# Designing a minibinder for a DUF4387 protein

How can a small helical protein grip a surface that mixes greasy side chains with charged ones? The site here lies on the strands and loops of a DUF4387 domain-containing protein from Actinomycetota, where phenylalanine, leucine and methionine sit among lysine, arginine and aspartate. A binder must cover nonpolar surface without leaving polar groups buried and unpaired.

Target sequence: METLRDLAKTLRSKNCDPFNTTFDVFFDDPHTYRRVKESGAINAADIAAMYGIQPDQVLGIYFLDGAMAFKVTIVKDIPSSDPDCKDVFGAHQHLQLSNVPIPERSCQ

Starting binder, 75 residues: SDYDFDDEEDIERLLAIFDGFVQDFKDYPSVFYDSDDGIVNPEDLIDYFSEIFSDDGEDISPDLRRRFEEVIERN

Co-folded model of the target and the binder:
Amino acid sequence: METLRDLAKTLRSKNCDPFNTTFDVFFDDPHTYRRVKESGAINAADIAAMYGIQPDQVLGIYFLDGAMAFKVTIVKDIPSSDPDCKDVFGAHQHLQLSNVPIPERSCQ
Amino acid sequence: SDYDFDDEEDIERLLAIFDGFVQDFKDYPSVFYDSDDGIVNPEDLIDYFSEIFSDDGEDISPDLRRRFEEVIERN
Repeated sequence: METLRDLAKTLRSKNCDPFNTTFDVFFDDPHTYRRVKESGAINAADIAAMYGIQPDQVLGIYFLDGAMAFKVTIVKDIPSSDPDCKDVFGAHQHLQLSNVPIPERSCQ
Repeated sequence: SDYDFDDEEDIERLLAIFDGFVQDFKDYPSVFYDSDDGIVNPEDLIDYFSEIFSDDGEDISPDLRRRFEEVIERN
């Protein structure tokens, strides 16, 4: 089964402040974009589970048909009071999202 | 998979996608504005967008950049 990494043109992540992370996923093929959008694989519950947060900490999932892109913003439980828990994984935050398997058609 | 910035058919596809991207940027400014990455004005989108769709970091010709700017002006 193909993953989001196999299908997307580019995946990016960015910390917007200490608590928010935004993922941007871009496609260059309309059929592939529509497959991902319609698959149901990109949803708050699954994203929350992979990042260890609650579904209501997934602030938004926005599919942008013109740009063939989607954006996800999450609020993470940030150990900002714990200097030993540096966000070293900030550079790899999109890695878990990139591994999401994408079914050929959605019936979820 | 790769866009040829000298192929008019590929350029037309890129411009069509960019038009929708600018519209989405306009409709959802709080979702798309990114002052930390310097994406504050629609003109900032041109380099960002072309980097995403450039396969090997091709430079945007002045003529192509002007065509992207015309898309911004239409929205």

Every structure and outcome here is a computed prediction, untested by experiment. Each variant is made from, and compared with, the best design so far, called the parent.

## Helix 2, the following loop and helix 3

Problem: What follows from D to Y at position 36, in the loop after helix 2?

Solution: The variant ranks worse. D36 only grazes target K14, N15 and C16, and Y36 finds no lasting partner. A salt bridge appears between binder D2 and target K9, but the new ring apparently has nothing to contribute.

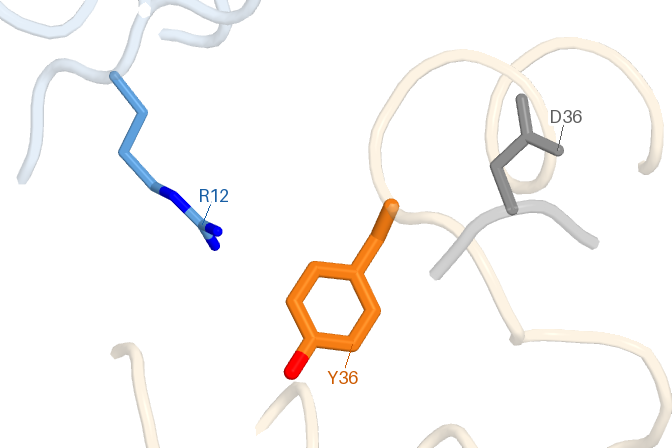
D to Y at position 36 near target R12, with the old binder overlaid on the new pose; close-ups show old side chains in gray, new ones in orange and target residues in blue. Dashes in these pictures mark polar contacts in a single prediction; the text follows the consensus of the predictions, so the two can differ.

Problem: How does the binder fare with S to G at position 35, in helix 2, plus D to E at position 37, in the loop?

Solution: It outperforms the parent in silico, and both substitutions carry forward. E37 gives up the packing and salt bridge that D37 makes with target K14. Unlike S35, G35 brushes target K14, N15 and C16. Binder Y33 now rests on target K71 and hydrogen-bonds to K71 and T73. Local rearrangement may explain the gain, but neither substitution can be credited alone.

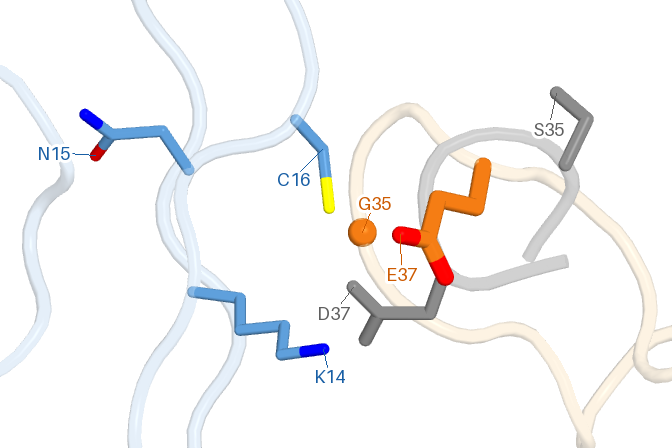
S to G at position 35 and D to E at position 37, with target K14, N15 and C16.

Problem: What does I to V at position 52, in helix 3, do?

Solution: Predicted affinity decreases. Both residues lie against target F26 and make a backbone hydrogen bond to target T10. Binder Y48 gains contact with F26, while binder Y33 loses its partners. Valine is one carbon shorter and may fit less snugly, though the contacts give no clear explanation.

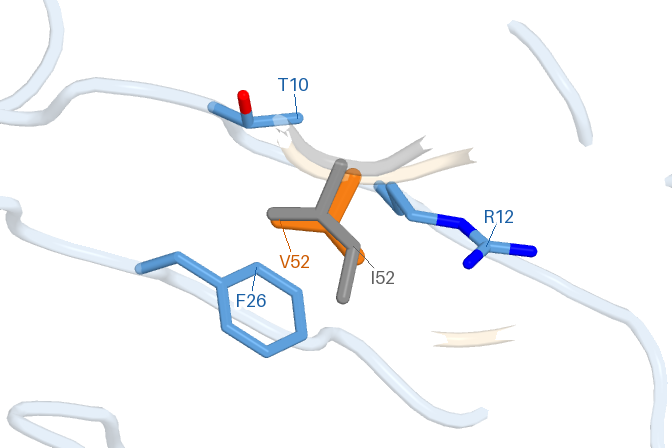
I to V at position 52, with target T10, R12 and F26.

Problem: What about G to M at position 35?

Solution: This is a better predicted binder and becomes the parent. Where glycine only skims the surface, methionine settles against target D24, F26 and K71. Its flexible, nonpolar chain plausibly suits the phenyl ring and the lysine's hydrocarbon stem. Binder Y48 also meets F26, and binder E51 forms a salt bridge with target R12. The Y33 contacts disappear here too, so they seem dispensable.

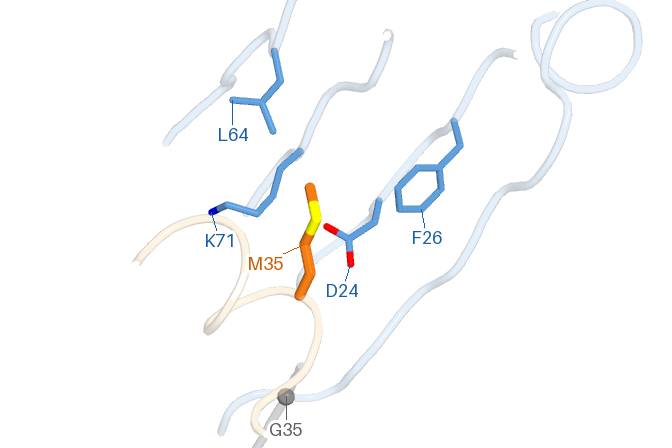
G to M at position 35, with target D24, F26, L64 and K71 and the old binder overlaid on the new pose.

Problem: What happens when M to G at position 35 accompanies Y to L at position 48, in helix 3?

Solution: The variant ranks far worse. G35 keeps none of methionine's contacts, and L48 leaves target F26 and merely grazes target R12. The binder shifts, making new contacts with target K9, A67 and M68 while binder Y3 and I17 release target D28. Uncovering F26 may be the cause, but this variant cannot apportion the loss.

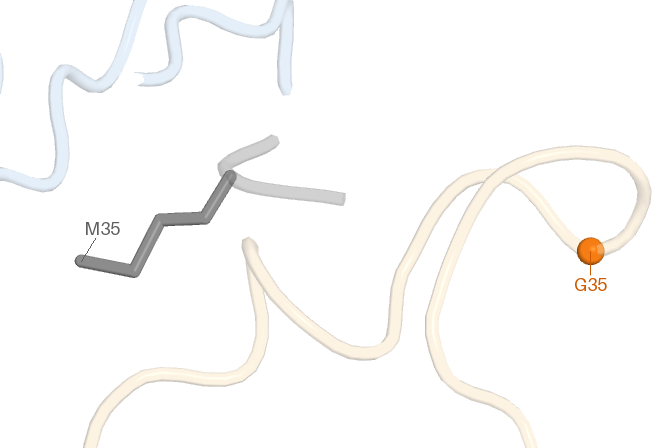
M to G at position 35, with the old binder overlaid on the new pose and no target residue near enough to draw.

## Around target F26, D28 and M68

Problem: How does I to F at position 17, in helix 1, turn out?

Solution: It underperforms badly in silico. I17 nestles against target D28 and M68, whereas the F17 variant cannot be placed on the target with confidence. A rigid ring is probably too bulky for this space.

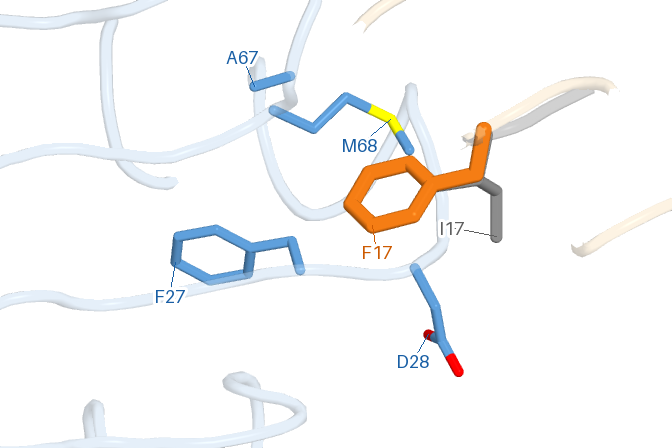
I to F at position 17, overlaid on the parent's pose, with target F27, D28, A67 and M68.

Problem: What is the effect of F to Y at position 53, in helix 3?

Solution: The ranking hardly moves, so the parent stays. Both rings lie against target K9 and D28, and tyrosine also touches target F27 and hydrogen-bonds to its backbone. That bond may only repay the cost of taking a hydroxyl out of water.

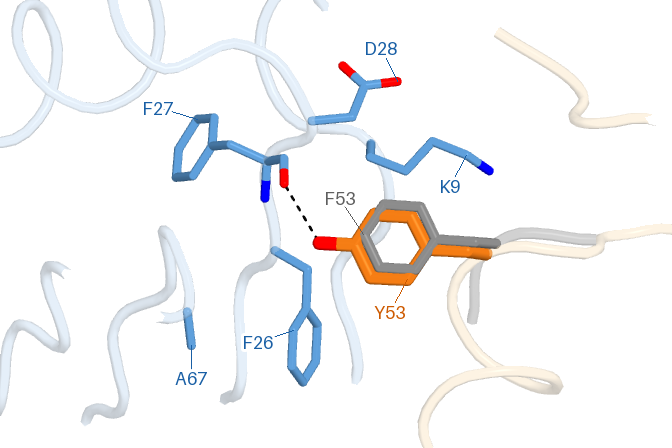
F to Y at position 53, with target K9, F26, F27, D28 and A67.

Problem: What does Y to L at position 48 do alone?

Solution: Predicted affinity is about the same, and Y48 is kept. Leucine again trades packing on target F26 for a glancing contact with target R12, while binder M35 gains a backbone hydrogen bond to R12. Since this is tolerated, the earlier double substitution probably suffers mainly from losing M35.

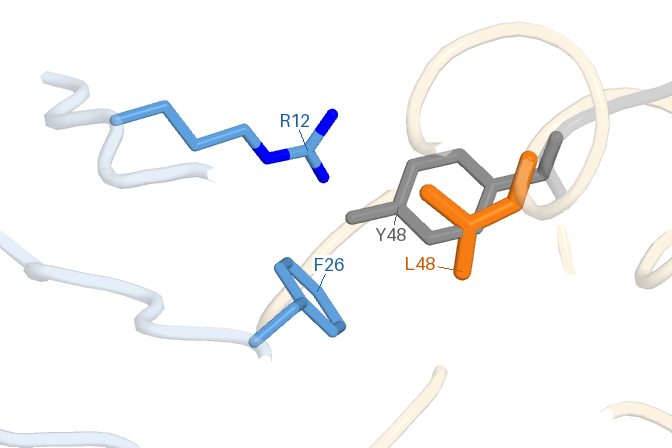
Y to L at position 48, with target R12 and F26.

## Target L64 and the adjoining loop

Problem: How does D to S at position 24, in helix 1, compare?

Solution: It ranks level with the parent, which is retained. Binder D24 leans on target L64 and G66 and hydrogen-bonds to the backbone of G66 and A67. Serine loses the packing but keeps the bonds, suggesting that a short polar group suffices without a negative charge.

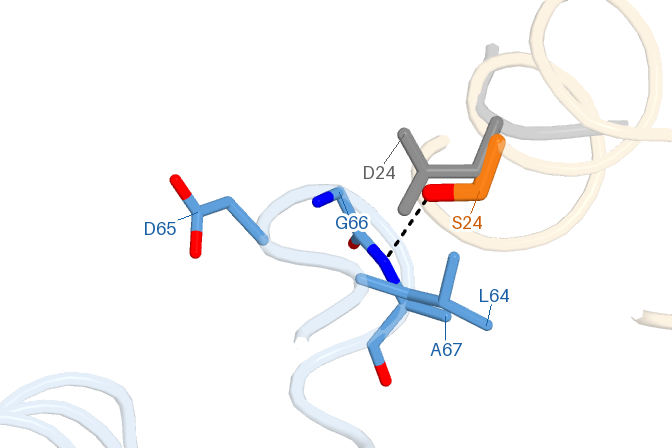
D to S at position 24, with target L64, D65, G66 and A67.

Problem: What comes of F to Y at position 32 with M to Q at position 35, both in helix 2?

Solution: The result is a much poorer predicted binder. Y32 stays on target L64, as F32 does, but binder Y28 loses its hold there. Q35 keeps no stable contact where methionine covers target D24, F26 and K71. Both substitutions add polarity near greasy surface, and either could be responsible.

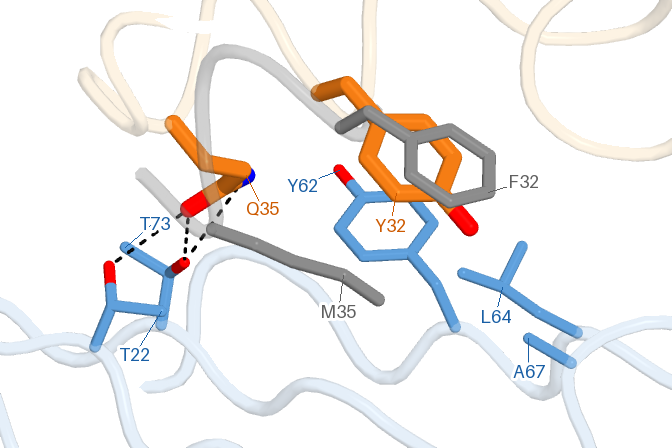
F to Y at position 32 and M to Q at position 35, with target T22, Y62, L64, A67 and T73 and the old binder overlaid on the new pose.

Problem: And D to K at position 24?

Solution: Predicted affinity falls sharply. No reliable pose emerges to replace the one in which aspartate bonds to the backbone of target G66 and A67. Lysine is long and cannot accept hydrogen bonds with its charged tip. Because neutral serine is tolerated, those properties or the positive charge are likelier causes than the loss of the acid.

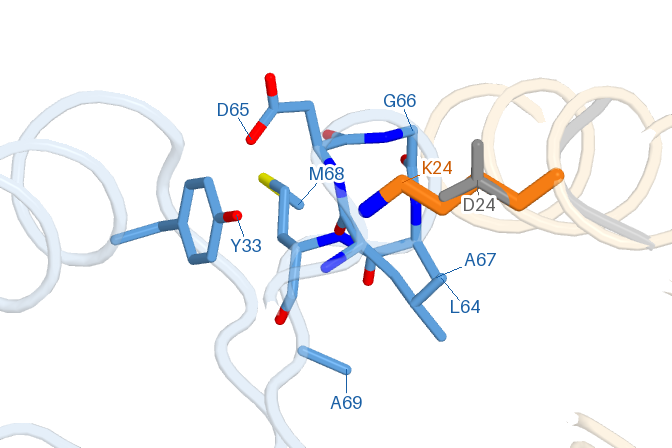
D to K at position 24, overlaid on the parent's pose, with target Y33 and L64 through A69.

Problem: What results from F to W at position 21, in helix 1?

Solution: The variant ranks better and is the new parent. Tryptophan preserves phenylalanine's packing on target F26 and A67 and adds a hydrogen bond to the A67 backbone. Binder I52 also gains contact with target R12. The indole probably suits this spot by combining a broad nonpolar face with an NH donor.

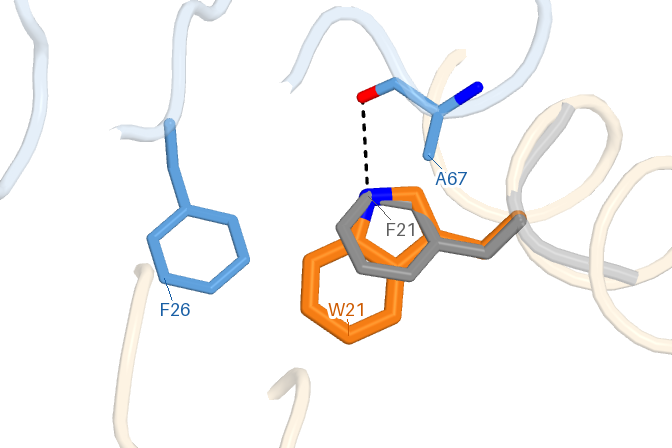
F to W at position 21, with target F26 and A67.

Problem: How does F to M at position 32 fare?

Solution: It ranks far below the parent. F32 sits against target L64, which M32 scarcely reaches. Binder I52 loses target R12, and new contacts from binder D24, D34 and Y48 do not compensate. Being nonpolar seems insufficient here, as a thin chain cannot cover the leucine the way a flat ring does.

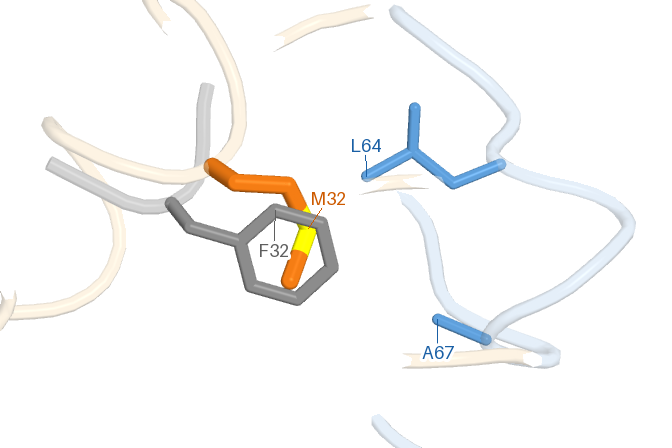
F to M at position 32, with target L64 and A67.

Problem: What follows from V to I at position 31, in helix 2, together with D to S at position 44, in helix 3?

Solution: The pair underperforms by a wide margin in silico. V31 fits against target L64 and K71, but I31 meets target Y62 instead. The binder moves: its Y3 and I17 leave target D28, I17 reaches target F26, and Y48 finds target K14 and D24. Neither residue at position 44 has a steady partner, so crowding by isoleucine is the likelier cause, though it is not tested separately.

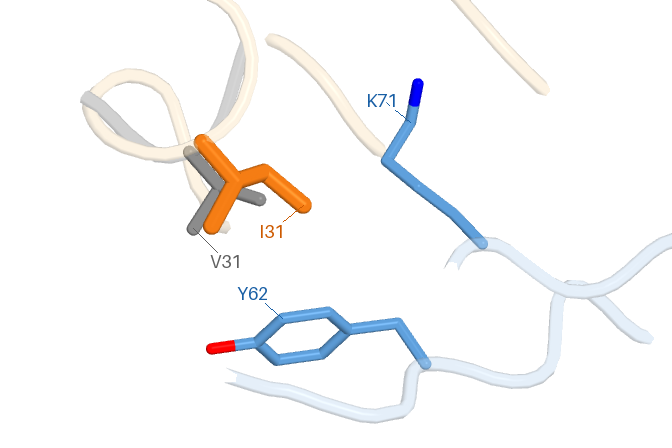
V to I at position 31, with target Y62 and K71 and the old binder overlaid on the new pose.

Problem: What if F to M at position 32 is combined with Y to L at position 48?

Solution: Predicted affinity drops steeply. M32 makes only faint contact with target L64, and L48 abandons target F26 to brush R12. Binder M35 picks up L64, while binder E51 and I52 lose R12. The position 32 substitution causes a large drop by itself, so it probably accounts for this one.

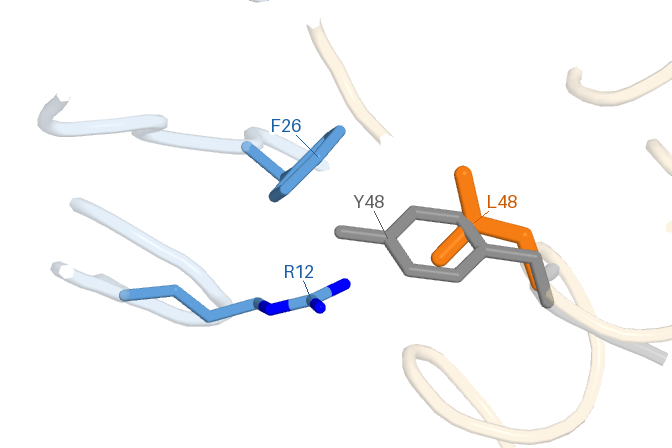
Y to L at position 48, with target R12 and F26.

## The binder's loops

Problem: What does D to N at position 6, near the N-terminus, do?

Solution: The two designs perform alike in silico, and D6 stays. Neither side chain holds on to the target, so this charge appears unimportant. A new backbone hydrogen bond between binder D34 and target K14 brings no evident benefit.

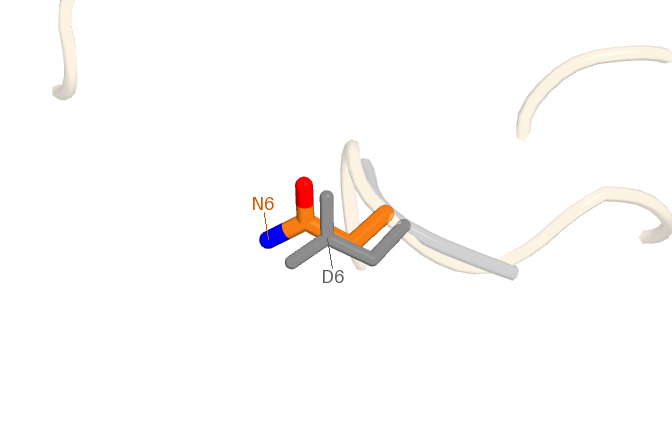
D to N at position 6, with no target residue near enough to draw.

Problem: How does E to W at position 37 turn out?

Solution: It is a poorer predicted binder. E37 only grazes target K14, whereas W37 spreads over target D24, F26, L64 and K71 and hydrogen-bonds to that D24. Binder M35 loses its own contact with target D24. The ring may be competing for surface that methionine already covers, so added contacts need not help.

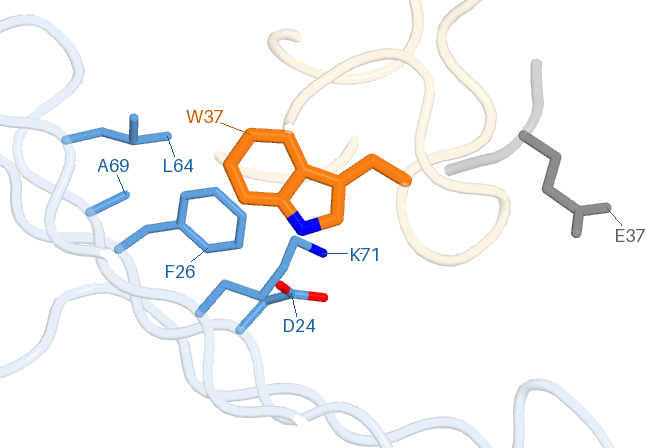
E to W at position 37, with target D24, F26, L64, A69 and K71 and the old binder overlaid on the new pose.

## What the target wants

The best design differs from the start by F to W at position 21, S to M at position 35 and D to E at position 37. It ranks far better than the starting binder, and its interface is predicted with confidence.

Final sequence: SDYDFDDEEDIERLLAIFDGWVQDFKDYPSVFYDMDEGIVNPEDLIDYFSEIFSDDGEDISPDLRRRFEEVIERN

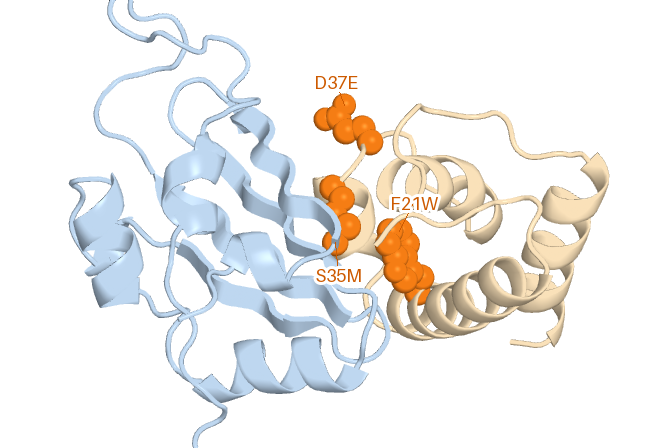
The final complex, with the target pale blue, the binder pale orange and the side chains that differ from the start as orange spheres.

The predictions favor close nonpolar cover for target F26 and L64. Around F26, the binder does best with tryptophan at 21, which also bonds to the target A67 backbone, flexible methionine at 35 and isoleucine at 52, while position 48 accepts tyrosine or leucine. Against L64, the preferred arrangement has phenylalanine at 32, flanked by valine at 31 and tyrosine at 28.

Position 24 appears to need a short hydrogen-bonding side chain, aspartate or serine, for the backbone of target G66 and A67. Isoleucine at 17 fits against target D28 and M68, and either phenylalanine or tyrosine at 53 suits target K9 and D28. Binder Y3 also holds D28, and binder E51 and D55 form salt bridges with target R12 and K9, though these positions are not varied.

The predictions disfavor phenylalanine at 17, lysine at 24, methionine at 32, glycine at 35, valine at 52, and large rings at 36 or 37. Isoleucine at 31, tyrosine at 32 and glutamine at 35 are suspect, but appear only alongside other substitutions.